# Designing a minibinder against an inhibitor I9 domain-containing protein

How does a small helical protein grip a surface that is both greasy and polar? The target is an inhibitor I9 domain-containing protein from Pichiaceae, and the sequence here may be just one domain of it. Its site spreads over strands and loops, mixing leucine, isoleucine and tyrosine with histidine, serine and acidic residues. A binder has to cover the nonpolar parts while leaving each polar group either a partner or access to water.

Target sequence: MTNPDFKTYIVTLKENAAVENFKKAINAIGGEIGHEYSLIKGFSIKIPSISASELHKTEGINTIEEDKEVNIQ

Starting minibinder, 89 residues: SPAFLRAALRKTEKLAKMPLSPVAVVDSVIRVVEEAEEEEEEEEAGGLSGRAKRRMLKENLKILRLEAKETSLPAVIIQLRIIIMRMMQ

Modelled complex:
């Protein structure tokens, strides 16, 4: 386990959510915007693992899913 | 809702469980939509609307395919679900 840990999430916003406010909130919890999707109102973000609970409290979010790669063996 | 949308969604859910690259997943869904063009879907009362939706989905899938090169499999699956379900409403 790396310390500090970062995790990647895929987040979609409510239709009327302010994107600038969302980006500021992510930066405030120590996160970064990774990729902004063009076809949906959503983002790939990286945040510290210890900040995951703060992500769930962020206004304007429609869905959150952790971005885990499928393990192929 | 048009049959090709249901087929695309069903394919997306099957692909979510498979060890495929994000680009390969998008390509497989594009094939489903292209195969639907060869059928007589426009016989329904909403045929012109369905044809327009199919065209729009194909355009969105082409854009998604380009983004898939920088995107994880879970991210592609989520985007496919949202795009398809939006057109079903």
């Amino acid at each position: 386990m790396t310390n500090p840990d970062f995790k990647t999430y895929i987040v979609t916003l409510k239709e009327n959510a302010a994107v600038e406010n969302f980006k500021k909130a992510i930066n405030a919890i120590g996160g970064e915007i990774g990729h902004e999707y063009s076809l949906i109102k959503g983002f790939s973000i990286k945040i510290p693992s210890i900040s995951a609970s703060e992500l769930h409290k962020t206004e304007g979010i429609n869905t959150i899913e952790e971005d885990k790669e499928v393990n192929i063996q | 809702s048009p049959a090709f949308l249901r087929a695309a969604l069903r394919k997306t859910e099957k692909l979510a469980k498979m060890p495929l690259s994000p680009v390969a997943v998008v390509d497989s869904v594009i094939r489903v939509v292209e195969e639907a063009e060869e059928e007589e879907e426009e016989e329904e009362a909403g045929g012109l609307s369905g044809r327009a939706k199919r065209r729009m989905l194909k355009e969105n899938l082409k854009i998604l395919r380009l983004e898939a090169k920088e995107t994880s499999l879970p991210a592609v699956i989520i985007q496919l679900r949202i795009i398809i379900m939006r057109m079903m409403q």

Every structure and outcome below reflects how a prediction model sees the interface, and none comes from a laboratory measurement. Each mutant is made from the best design so far and compared with it.

1. What happens when binder helix 4 takes the swap isoleucine 78 to glycine? Result: The mutant is expected to be a much weaker binder. Ile78 rests against target Ile10 and Glu65, and without its side chain the binder cannot be placed reliably. Glycine probably both empties that space and loosens the helix. The starting design stays.

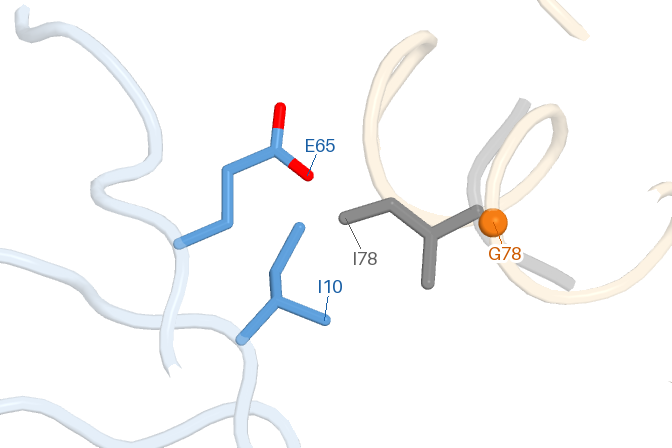
Isoleucine 78 to glycine beside target Ile10 and Glu65, with the old side chain in gray, the new residue in orange and the target's residues in blue. These views use one predicted model apiece and draw its polar contacts as dashes; the text follows the consensus of the predictions, so the two can differ.

2. How does the binder fare with two swaps, glutamate 70 to lysine in helix 3 and alanine 75 to glycine in helix 4? Result: The pair is predicted to be advantageous, and both swaps carry forward. Glu70 grazes target His35, while Lys70 has no steady partner. Ala75 sits against target Ile10, while Gly75 only brushes Ile10 and Tyr37. Binder Ile78 also loses touch with target Glu65. These thinner contacts do not explain the gain, and neither swap can take the credit alone.

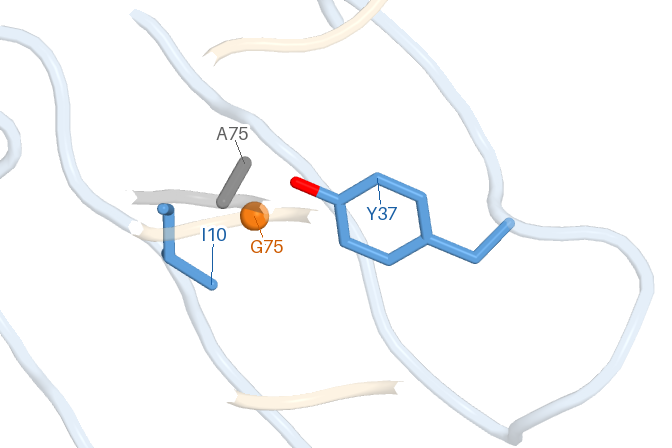
Alanine 75 to glycine, with target Ile10 and Tyr37.

3. What comes of changing leucine 64 to tryptophan in binder helix 3? Result: This swap is predicted to be severely damaging, and Leu64 stays. The leucine lies against Leu39 in a target loop, whereas the mutant has no dependable binding arrangement. The broad, rigid indole is probably too large for a spot where two leucines meet.

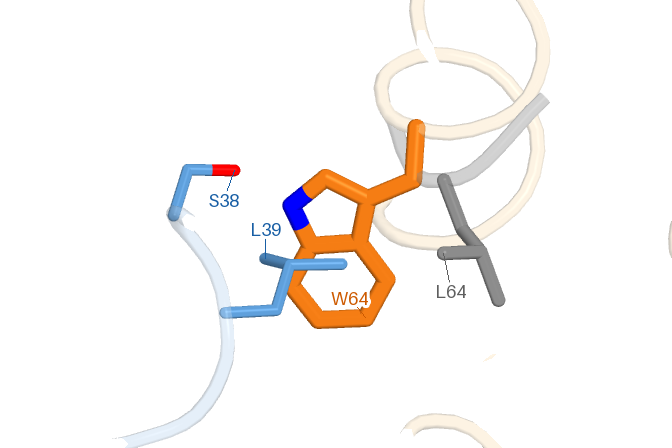
Leucine 64 to tryptophan, overlaid on the earlier design's pose, with target Ser38 and Leu39.

4. Further along binder helix 3, what does glutamate 67 to proline do? Result: A much weaker binder is expected, so the swap is dropped. Glu67 hydrogen-bonds to target His35 and to both the side chain and backbone of Ser38, while lying against His35 and Tyr37. With proline, no convincing complex emerges. Its ring cannot replace those bonds and may also bend the helix.

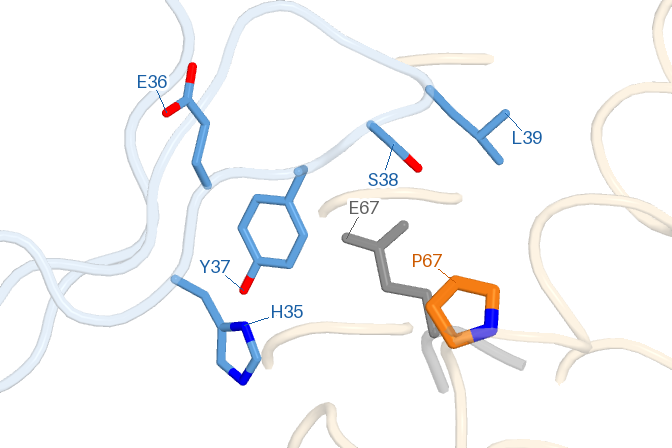
Glutamate 67 to proline, facing the target stretch from His35 to Leu39.

5. What if the binder combines isoleucine 63 to lysine in helix 3 with arginine 86 to glutamate in helix 4? Result: The mutant is expected to be a weaker binder, and neither swap is kept. Lys63 still meets target Leu39, as the isoleucine does. However, Glu86 loses the hydrogen bond from Arg86 to the Leu39 backbone, and binder Asn60 slips off Leu39 too. Either the missing bond or a charge beside the greasy leucine could be responsible.

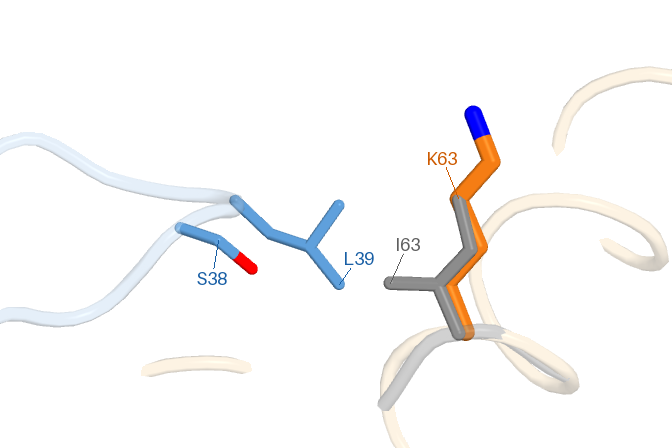
Isoleucine 63 to lysine, near target Ser38 and Leu39.

6. How does binder helix 4 respond to the swap isoleucine 78 to phenylalanine? Result: It is predicted to be highly damaging, and Ile78 remains. In the best design so far, the isoleucine only skims target Ile10, Thr12, Ile40 and Thr63. The ring presses on target Ile10, Thr12, Ile40 and Glu65, but binder Ile82 loses its contact with Thr12. Extra bulk may improve local packing while pushing the rest of the helix out of place.

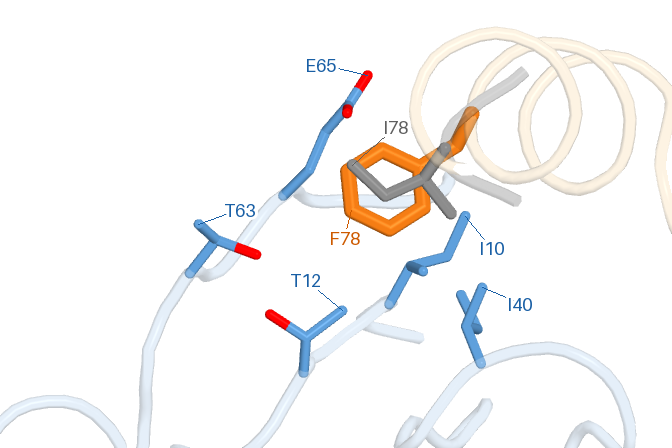
Isoleucine 78 to phenylalanine, among target Ile10, Thr12, Ile40, Thr63 and Glu65.

7. At the next binder position, what follows from glutamine 79 to methionine? Result: This mutant is expected to be a far weaker binder and is set aside. Gln79 nestles against target Tyr37 and Ile40, while the methionine version finds no reliable placement. The side chains are similar in length, so the amide's shape or polarity may matter, although no hydrogen bond to the target accounts for it.

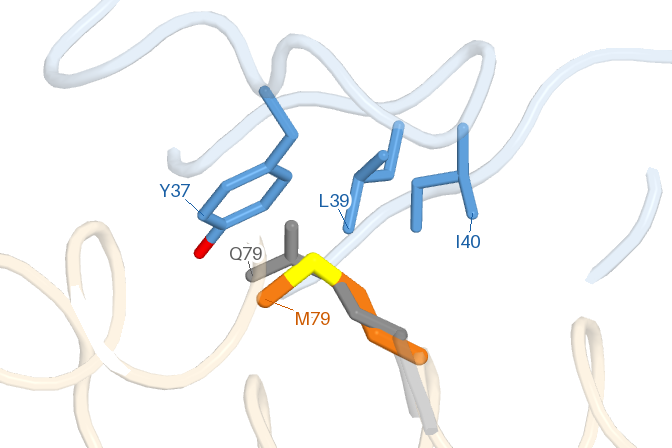
Glutamine 79 to methionine, with target Tyr37, Leu39 and Ile40.

8. What is the effect of glutamate 67 to tyrosine in binder helix 3? Result: The swap is predicted to be very damaging, so Glu67 stays. Its hydrogen bonds to target His35 and Ser38 give way to an uncertain complex. Tyrosine can hydrogen-bond too, but one hydroxyl on a long ring is probably a poor substitute for a compact, charged carboxylate.

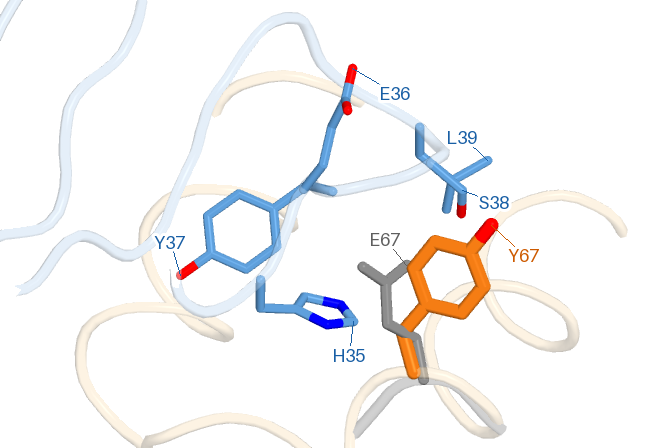
Glutamate 67 to tyrosine, overlaid on the earlier design's pose, with target His35 through Leu39.

9. How does glutamine 79 to arginine work out in binder helix 4? Result: A far weaker binder is expected, and Gln79 is retained. Where glutamine fits against target Tyr37 and Ile40, arginine leaves the binding arrangement unresolved. It keeps polarity but adds length and charge. Together with methionine, it suggests that this spot prefers a neutral, polar group of moderate size.

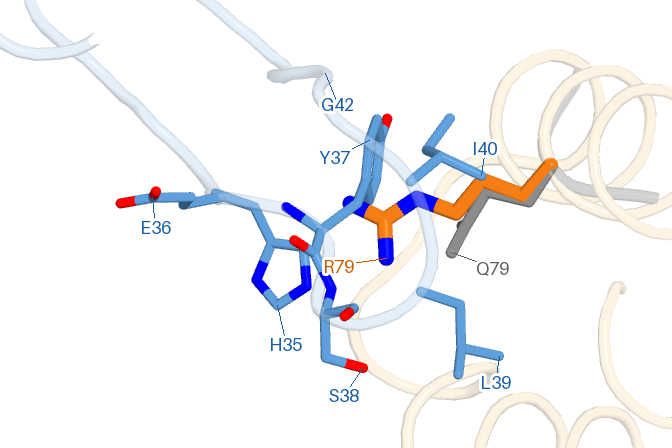
Glutamine 79 to arginine, overlaid on the earlier design's pose, with target His35 through Ile40 and Gly42.

10. What about glutamate 67 to isoleucine in binder helix 3? Result: The change is predicted to be severely damaging and is discarded. No trustworthy placement appears. Isoleucine could in principle cover target His35 and Tyr37, but its side chain cannot make the glutamate's hydrogen bonds to His35 and Ser38. Nonpolar contact alone seems insufficient here.

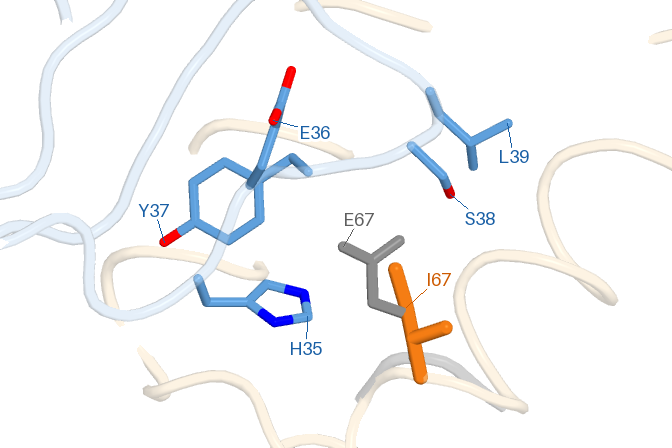
Glutamate 67 to isoleucine, overlaid on the earlier design's pose, with target His35 through Leu39.

11. What happens when leucine 64 to arginine in binder helix 3 accompanies proline 74 to alanine in helix 4? Result: The mutant is expected to be a much weaker binder, and both swaps are dropped. Beforehand, Leu64 covers target Leu39, and Pro74 lightly touches target Ile10, Glu65 and Asp67. Afterward, the complex is uncertain. The earlier tryptophan mutant makes position 64 a plausible culprit, but the two effects cannot be separated.

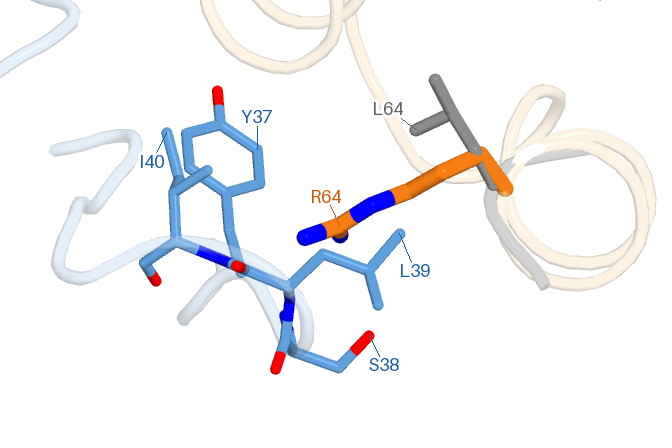
Leucine 64 to arginine, overlaid on the earlier design's pose, with target Tyr37 through Ile40.

12. What does proline 74 to arginine do near the start of binder helix 4? Result: This swap is predicted to be advantageous and joins the best design so far. In place of proline's glancing contacts, Arg74 forms a salt bridge with target Glu65, hydrogen-bonds to the Glu66 backbone and lies against Asp67. Binder Ile78 regains target Glu65, though binder Ile82 leaves target Thr12. Longer reach, complementary charge or simply the removal of proline could each contribute.

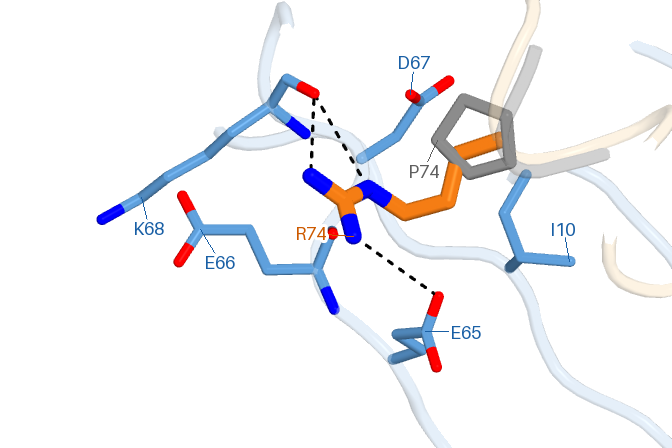
Proline 74 to arginine, with target Ile10 and Glu65 through Lys68.

13. In the binder loop between helices 3 and 4, what comes of threonine 71 to isoleucine? Result: The mutant is expected to be a stronger binder, so Ile71 carries forward. Thr71 rests on target Tyr37, and Ile71 reaches both Tyr37 and His35. Both side chains branch near the backbone, but isoleucine is larger and wholly nonpolar, which probably lets it cover these rings better.

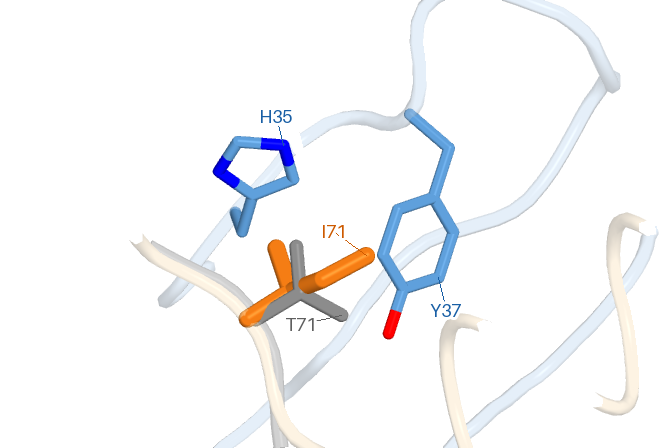
Threonine 71 to isoleucine, beside target His35 and Tyr37.

14. How does arginine 74 to lysine affect binder helix 4 and its fit? Result: The swap is predicted to be tolerated, with little overall change, and Arg74 stays. Arginine now makes its salt bridge with target Asp67, whereas lysine pairs with Glu65. Both touch target Ile10 and Asp67 and hydrogen-bond to the Glu66 backbone. Binder Arg86 also recovers its bond to the backbone of target Leu39. The two long, positive side chains appear interchangeable.

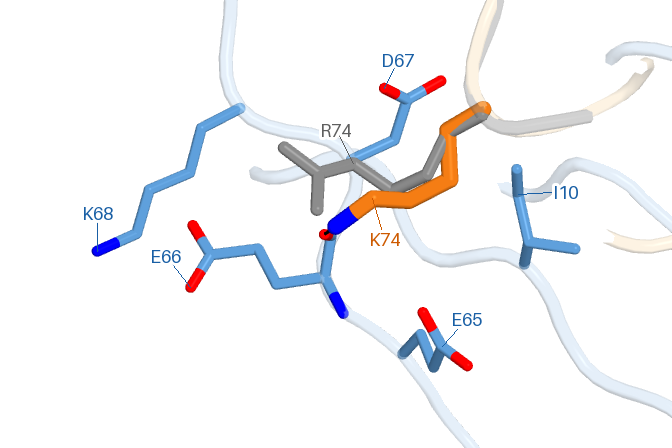
Arginine 74 to lysine, with target Ile10 and Glu65 through Lys68.

15. What if binder helix 4 takes both arginine 74 to methionine and arginine 86 to lysine? Result: The pair is predicted to be tolerated, about level with the best design so far, which is retained. Met74 keeps contact with target Ile10 but gives up the salt bridge and backbone hydrogen bond. Lys86 loses the arginine's faint touch on target Leu39 and Ile40. Unless the second swap compensates, a long side chain at position 74 may matter more than a positive charge.

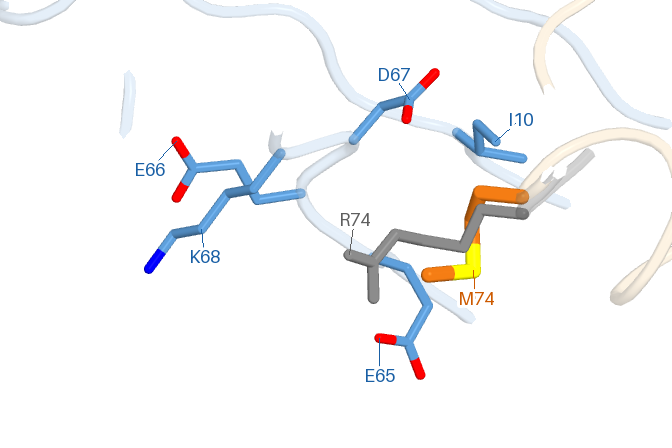
Arginine 74 to methionine, with target Ile10 and Glu65 through Lys68.

16. What follows from glycine 75 to tyrosine in binder helix 4? Result: A much weaker binder is expected, and Gly75 remains. Glycine sits just within reach of target Ile10 and Tyr37, while the tyrosine mutant cannot be docked with confidence. The helix probably passes too close to the target here to leave room for a ring.

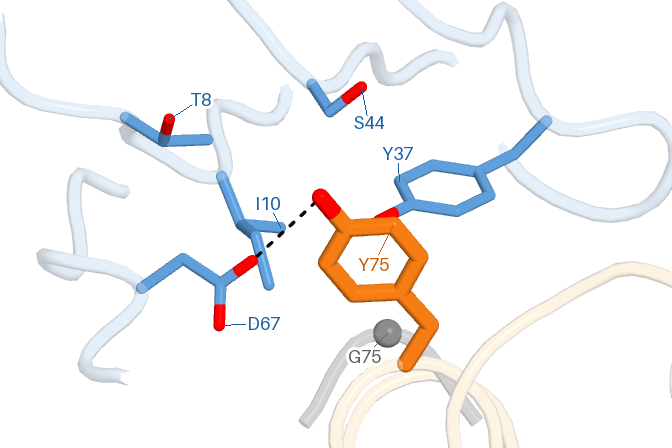
Glycine 75 to tyrosine, among target Thr8, Ile10, Tyr37, Ser44 and Asp67.

17. How does the binder fare with valine 32 to threonine in helix 2 and isoleucine 71 to threonine in the loop? Result: The combination is predicted to be damaging and is not kept. Neither residue at position 32 has a steady target contact. Thr71 holds target Tyr37 but loses His35, and binder Arg74 loses its salt bridge with target Asp67. This agrees with the earlier gain from Ile71, although position 32 could also affect the binder's own fold.

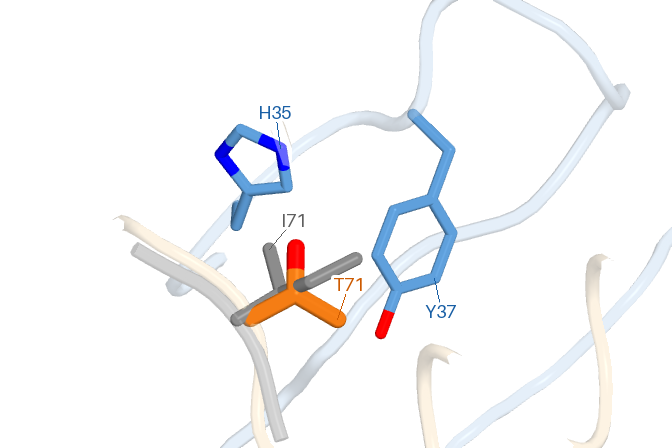
Isoleucine 71 to threonine, beside target His35 and Tyr37.

18. What do isoleucine 78 to tyrosine and arginine 86 to leucine do together in binder helix 4? Result: The mutant is expected to be a far weaker binder, so both are dropped. Tyr78 keeps the contacts with target Ile10 and Glu65, adds Thr12 and hydrogen-bonds to Thr63. Meanwhile, Leu86 loses the arginine's light contacts, and binder Arg74 loses its bond to the backbone of target Glu66. As with phenylalanine, the ring may displace its neighbours, though Leu86 could share the blame.

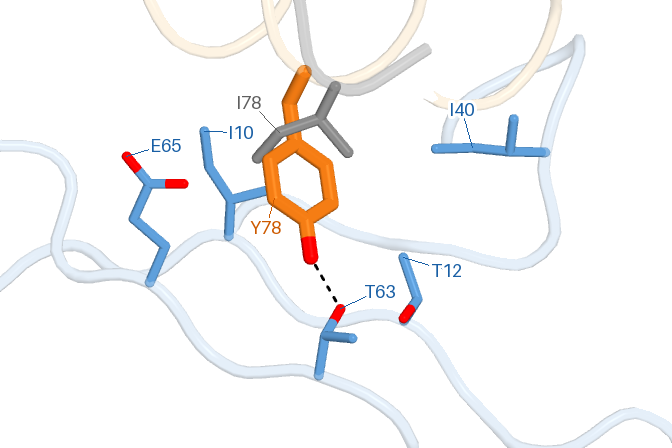
Isoleucine 78 to tyrosine, among target Ile10, Thr12, Ile40, Thr63 and Glu65.

19. What is the effect of glutamate 67 to aspartate in binder helix 3? Result: It is predicted to be damaging, and Glu67 stays. Aspartate still hydrogen-bonds to target Ser38, but loses the bonds to His35 and the Ser38 backbone, along with the packing against His35, Tyr37 and Ser38. The charge is unchanged, so a side chain shorter by one carbon probably lacks the reach.

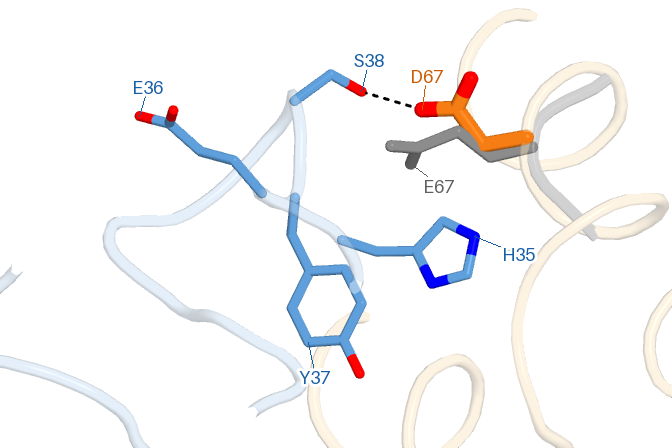
Glutamate 67 to aspartate, facing target His35 through Ser38.

The best design overall is mutant 13, which is expected to be a much stronger binder than the start and has a confidently predicted interface. It carries glutamate 70 to lysine, threonine 71 to isoleucine, proline 74 to arginine and alanine 75 to glycine.

Final sequence: SPAFLRAALRKTEKLAKMPLSPVAVVDSVIRVVEEAEEEEEEEEAGGLSGRAKRRMLKENLKILRLEAKKISLRGVIIQLRIIIMRMMQ

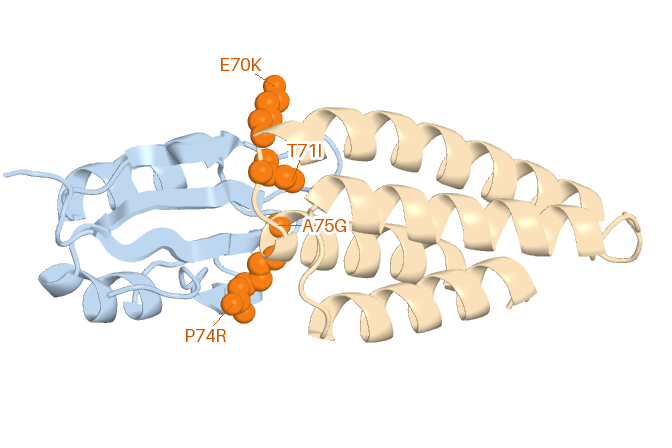
The whole final complex, with the target in pale blue, the binder in pale orange and the side chains that differ from the start as orange spheres.

So what does this target want? Along binder helix 3, the predictions favor glutamate at position 67, with the reach and chemistry to hydrogen-bond to target His35 and Ser38. Aspartate falls short, and proline, tyrosine and isoleucine fare far worse than glutamate. They also favor surrounding target Leu39 with binder Asn60, Ile63, Leu64 and Ile83. Tryptophan at 64 is disfavored, as are the paired swaps that put a positive charge at 63 or 64. In the binder's loop, nonpolar Ile71 is preferred over threonine against target His35 and Tyr37.

Along binder helix 4, the predictions favor a long side chain at 74, apparently with or without charge, and a very small residue at 75. They favor isoleucine at 78, against target Ile10 and Glu65, over glycine or an aromatic ring. At 79, against target Tyr37 and Ile40, they favor glutamine over methionine or arginine. Added bulk at binder positions 64, 75 and 78 is predicted to be worth avoiding, even where it brings new contacts.